# An antibody against the arginine-flanked helix of a glutaredoxin

An arginine sat on a loop just beyond a helix of the target, a glutaredoxin from *Erysipelothrix*, placing a positive charge beside a partly hydrophobic surface. The binder was an antibody Fv, with heavy (HC) and light (LC) variable domains numbered sequentially along each chain. All structures were predicted, and the binding outcomes were computed from them rather than measured.

Target: MTKIMMLTQDNCPKCMALKNYLELGLRNKYAEHIEVVKREDDPERFKSIALEHGIMATPVLIGGGEVLVDTNPSKVNAFFEKII

Starting design: VH: EVQLVESGGGLVQPGGSLRLSCAASEFTISSYDMSWVRQAPGKGLEWVSVILSAGQTYYADSVKGRFTISRDSSKNTLYLQMNSLRAEDTAVYYCARLLGHLGAEYWGQGTLVTVSS VL: DIQMTQPPSPLFASVGDRVTITCRASQSIYDQLAWYQQKPGKAPKLLIYKADTLQSGVPSRFSGSGSETEFTLTISSLQPDDFATYYCQQYLLLPWTFGQGTKVEIK

Residues without an HC or LC label belong to the target. Initially, the HC met Arg27, Glu23, Tyr21 and Gly25, both chains contacted Leu24, and the LC extended over Met16, Ala17, Asn72 and Pro73.

## The Arg27 loop and adjoining helix

Round 1 tried HC Asp33→Asn in CDR-H1, where the aspartate formed a salt bridge with Arg27. What the swap did, in the prediction, was sharply reduce binding. No reliable pose emerged. Asparagine is nearly the same size but neutral, suggesting that the charge mattered.

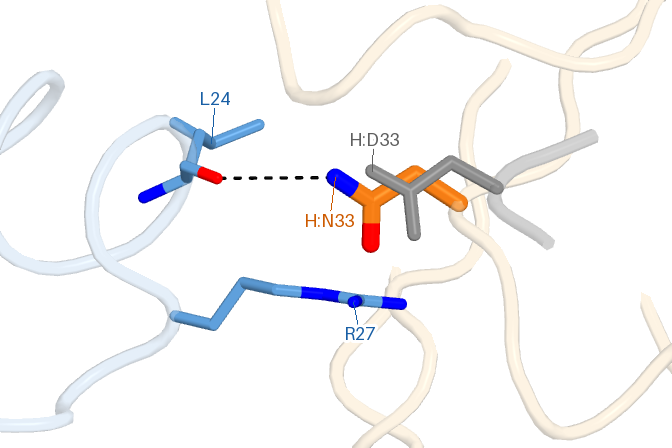
HC Asp33→Asn near Leu24 and Arg27, with the old side chain gray, the new one orange and the target blue. Each close-up shows one of several predicted models, with close polar atoms joined by dashes; a bond that most other predictions lack is treated as absent in the text.

Round 2 made HC Gly100→Arg in CDR-H3, where the glycine only grazed Arg27. Predicted affinity stood above that of the starting design, and this variant became the running best. The new arginine lay near Arg27, a pairing of like charges that hardly explained the gain. Elsewhere, HC Leu102 gained contact with Leu24 and the backbone of LC Leu94 hydrogen-bonded to Asn20, while HC His101 left Tyr21 and Gly25. Replacing a flexible glycine may have resettled the loop.

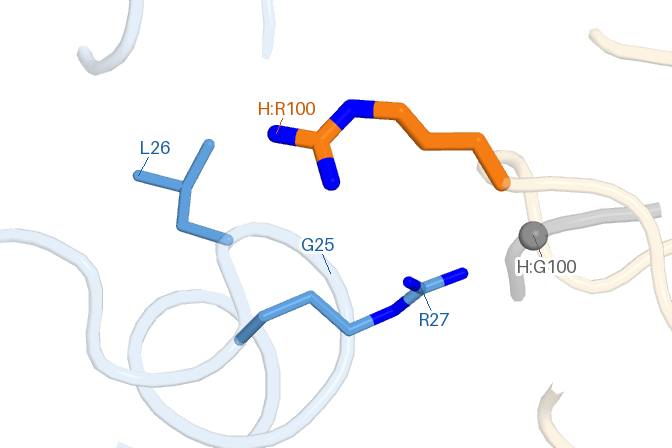
HC Gly100→Arg near Gly25, Leu26 and Arg27.

Round 3 tested HC Asp33→Gln, again at the salt bridge to Arg27. Relative to the running best, predicted binding deteriorated greatly, with no dependable placement of the antibody. The longer amide evidently replaced the negative charge no better than the shorter one.

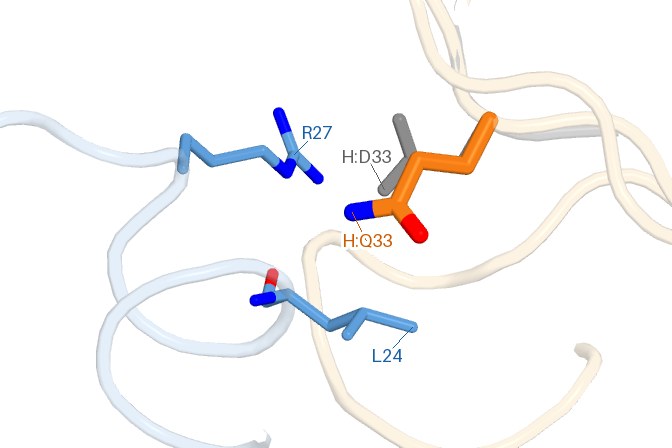
HC Asp33→Gln laid onto the earlier pose, near Leu24 and Arg27.

Round 4 introduced LC Leu94→Tyr in CDR-L3. The leucine lay against Leu24, and its backbone hydrogen-bonded to Asn20. The variant's affinity was estimated to be far lower than that of the running best, and its pose was uncertain. A rigid aromatic ring may have been too bulky against the helix.

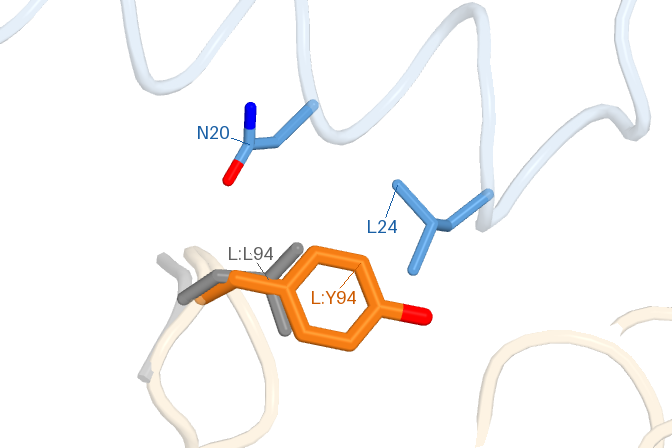
LC Leu94→Tyr laid onto the earlier pose, near Asn20 and Leu24.

Round 5 made LC Leu93→Trp, replacing a leucine that rested on Met16. Under this swap, modelled binding was much worse, and no convincing complex formed. The large indole probably could not fit where the leucine had.

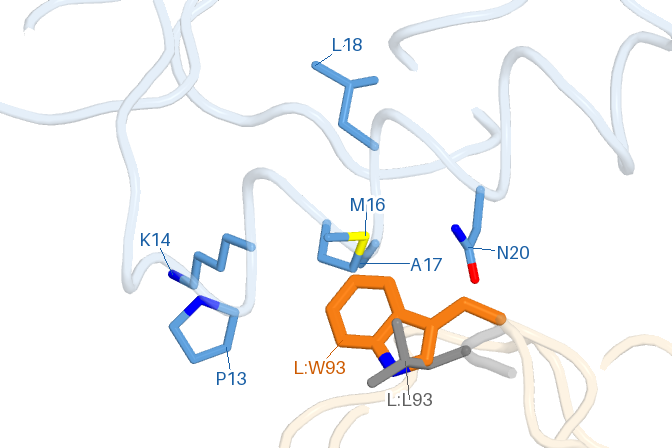
LC Leu93→Trp laid onto the earlier pose, near Met16, Ala17 and Asn20.

Round 6 tried HC Arg100→Leu, removing the positive charge beside Arg27. Predicted binding went down against the running best, so the arginine stayed. The leucine's backbone hydrogen-bonded to Arg27, but neither this bond nor relief of the apparent repulsion was enough. The contacts did not explain why arginine outperformed both glycine and leucine.

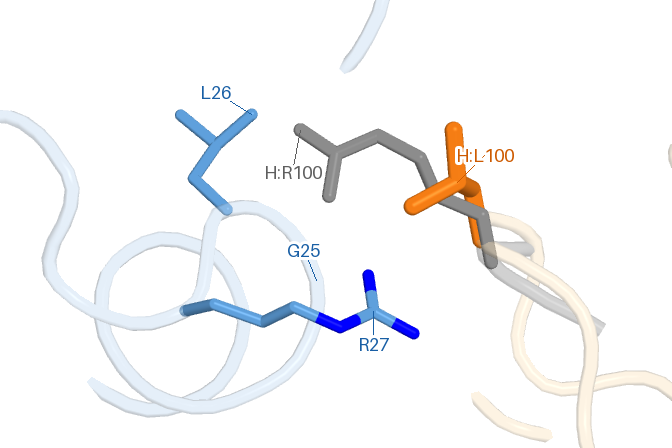
HC Arg100→Leu near Gly25, Leu26 and Arg27.

## The light-chain face, from Pro73 to Leu24

Round 7 tested LC Tyr30→His in CDR-L1, where the tyrosine covered Asn72 and Pro73. What this did was reduce predicted binding. Histidine touched the same residues, but its smaller, more polar ring probably made a poorer partner for proline, which often stacks against aromatic faces.

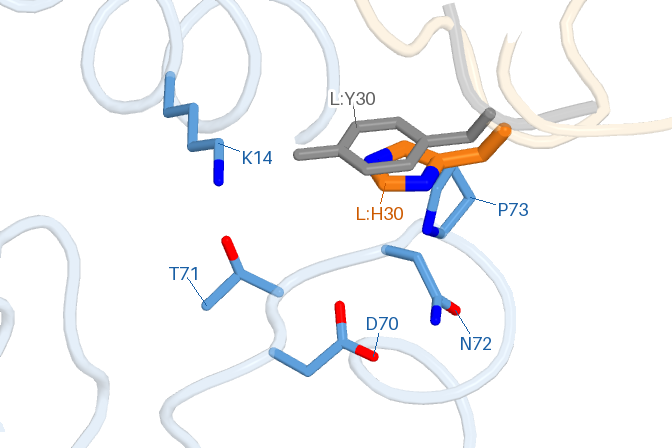
LC Tyr30→His near Thr71, Asn72 and Pro73.

Round 8 made LC Leu94→Phe, at the position touching Asn20 and Leu24. Computed affinity stood far below that of the running best, with no trustworthy pose. Phenylalanine lacks tyrosine's hydroxyl, so the ring itself seemed the likelier obstacle in both cases.

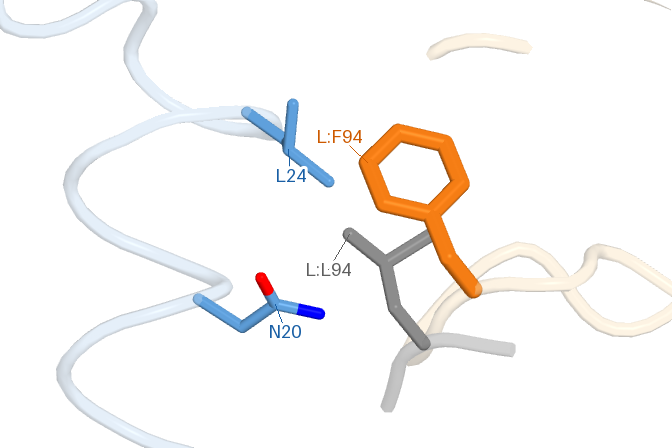
LC Leu94→Phe near Asn20 and Leu24.

Round 9 introduced LC Leu92→Ala in CDR-L3, where the leucine contacted Ala17. Relative to the running best, expected binding deteriorated severely, and the antibody found no clear position. Ala17 offers only a methyl group, so the binder probably had to supply the reach and hydrophobic bulk.

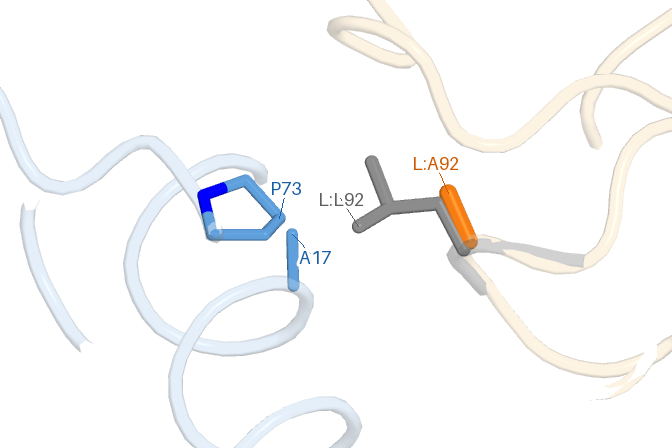
LC Leu92→Ala laid onto the earlier pose, near Ala17 and Pro73.

Round 10 tried LC Leu33→Phe, at a CDR-L1 position with no consistent target contact. The variant's affinity was estimated to be higher than that of the running best, and the swap was carried forward. Phenylalanine made no consistent contact either, leaving the gain unexplained, though it may have supported the loop bearing LC Tyr30 and LC Gln32.

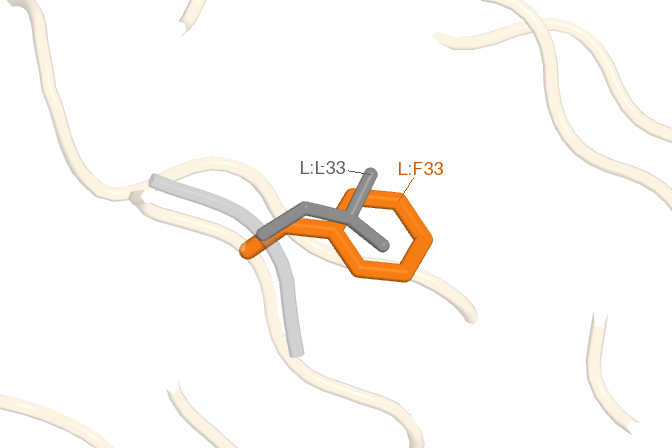
LC Leu33→Phe, with no target residue close enough to be drawn.

Round 11 repeated LC Leu94→Tyr on this new background, where the leucine lay against both Asn20 and Leu24 and retained its backbone hydrogen bond. Under the swap, predicted binding was much worse, again without a reliable pose. The apparent intolerance of a ring had survived the change in CDR-L1.

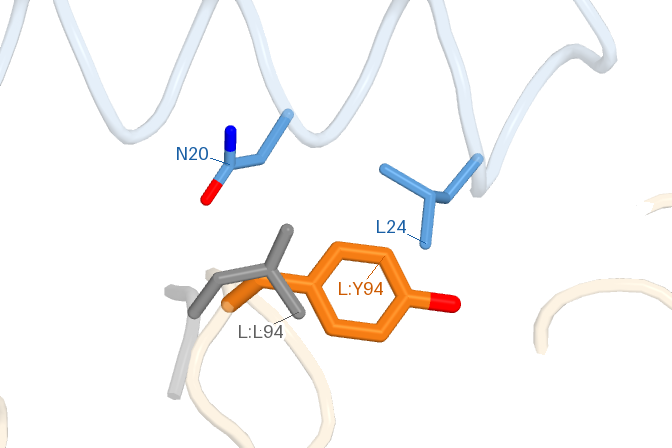
LC Leu94→Tyr laid onto the earlier pose, beside Asn20 and Leu24.

Round 12 made LC Leu93→Ile, with the leucine now touching Met16 and Ala17. Modelled binding went up, making this variant the running best. Isoleucine kept the Ala17 contact but gave up Met16, so added contact was not the explanation. Branching closer to the backbone may have suited the loop while keeping the side chain compact and hydrophobic.

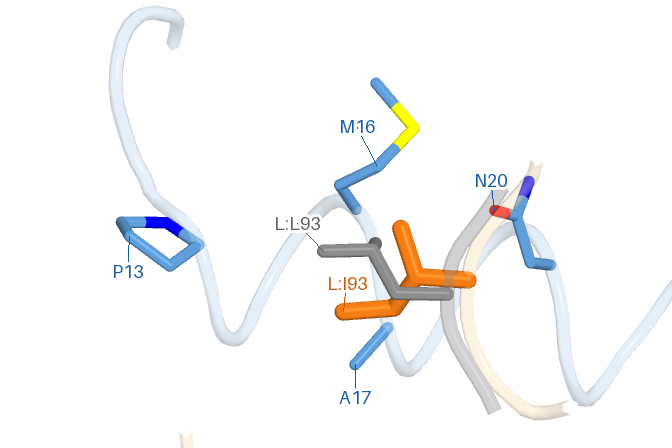
LC Leu93→Ile near Pro13, Met16, Ala17 and Asn20.

Round 13 tested LC Ile93→Lys, at that contact with Ala17. What it did was cut predicted binding drastically, leaving the pose unresolved. A long, charged side chain presumably suited this nonpolar spot poorly. Together with the tryptophan result, this suggested limits on both polarity and size.

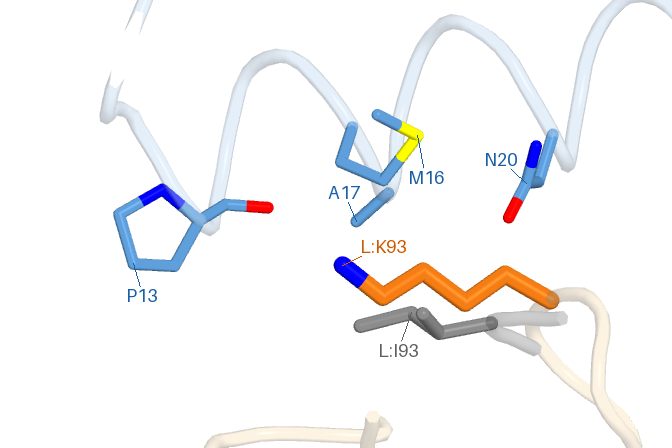
LC Ile93→Lys laid onto the earlier pose, near Pro13, Met16, Ala17 and Asn20.

Round 14 introduced LC Tyr30→Leu, replacing the ring over Asn72 and Pro73. Predicted affinity stood far below that of the running best, and no credible pose was found. Histidine had at least preserved the contacts, so a flat ring appeared to matter more than hydrophobicity alone.

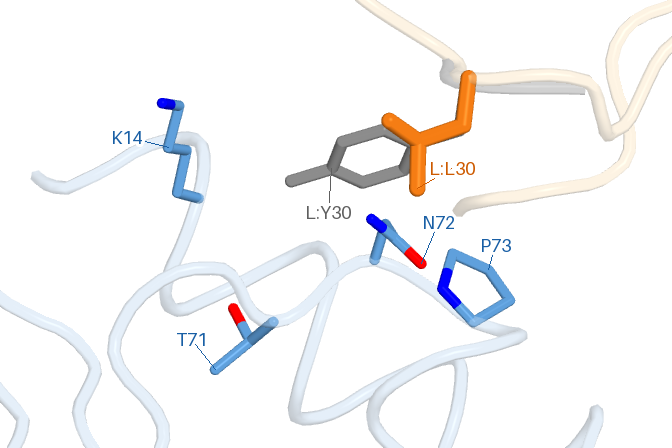
LC Tyr30→Leu laid onto the earlier pose, near Thr71, Asn72 and Pro73.

## CDR-H3 beside Arg27

Round 15 tried HC Leu99→Met, where the leucine only brushed Arg27. Relative to the running best, predicted binding improved, and the swap was kept. The methionine's backbone hydrogen-bonded to Arg27, and HC Leu102 gained contact with the same arginine. The unbranched, flexible side chain may have helped indirectly, by letting the loop settle closer.

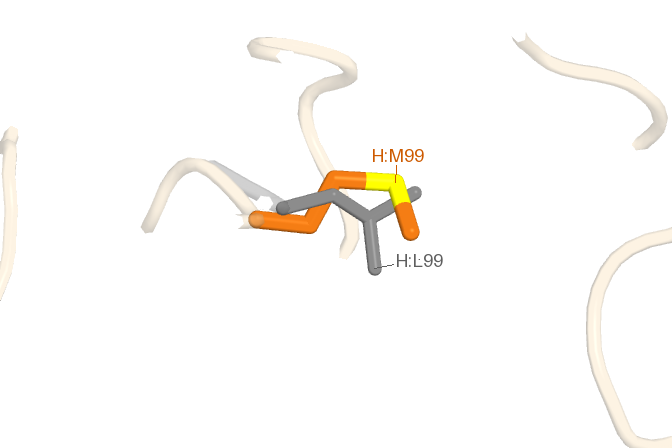
HC Leu99→Met, with no target residue close enough to be drawn.

## What the site asked of a binder

The best design overall combined HC Gly100→Arg, HC Leu99→Met, LC Leu33→Phe and LC Leu93→Ile. It was predicted to bind far better than the starting design, with a confidently modelled interface.

Final design: VH: EVQLVESGGGLVQPGGSLRLSCAASEFTISSYDMSWVRQAPGKGLEWVSVILSAGQTYYADSVKGRFTISRDSSKNTLYLQMNSLRAEDTAVYYCARLMRHLGAEYWGQGTLVTVSS VL: DIQMTQPPSPLFASVGDRVTITCRASQSIYDQFAWYQQKPGKAPKLLIYKADTLQSGVPSRFSGSGSETEFTLTISSLQPDDFATYYCQQYLILPWTFGQGTKVEIK

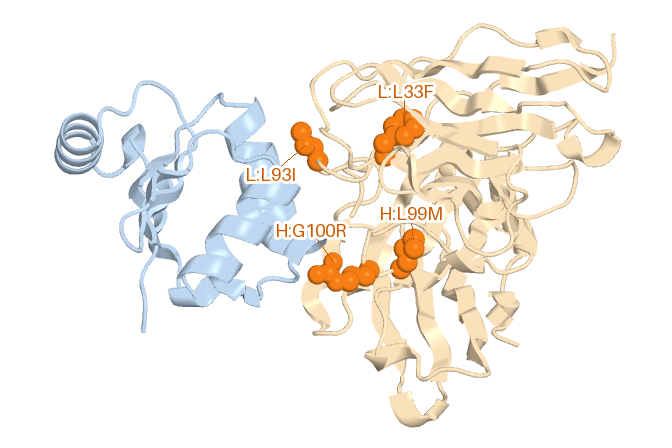
The whole final complex, with the target pale blue, the binder pale orange and the side chains that differed from the start as orange spheres.

At Arg27, the predictions favored the negative charge of HC Asp33, joined by backbone hydrogen bonds from HC Met99 and HC Arg100 and packing from HC Leu102. Along the helix, they favored medium-sized aliphatic side chains: LC Leu92 and LC Ile93 over Ala17, and LC Leu94 against Asn20 and Leu24. Over Asn72 and Pro73, they preferred the broad ring of LC Tyr30, with LC Phe33 helping from outside the interface. HC Tyr58 at Glu23 and Leu24, LC Trp96 at Leu24 and LC Gln32 at Pro73 also formed part of the interface, but were never varied.

The predictions argued against neutral amides at HC 33, glycine or leucine at HC 100, truncation at LC 92, great bulk or positive charge at LC 93, aromatic rings at LC 94, and histidine or especially leucine at LC 30.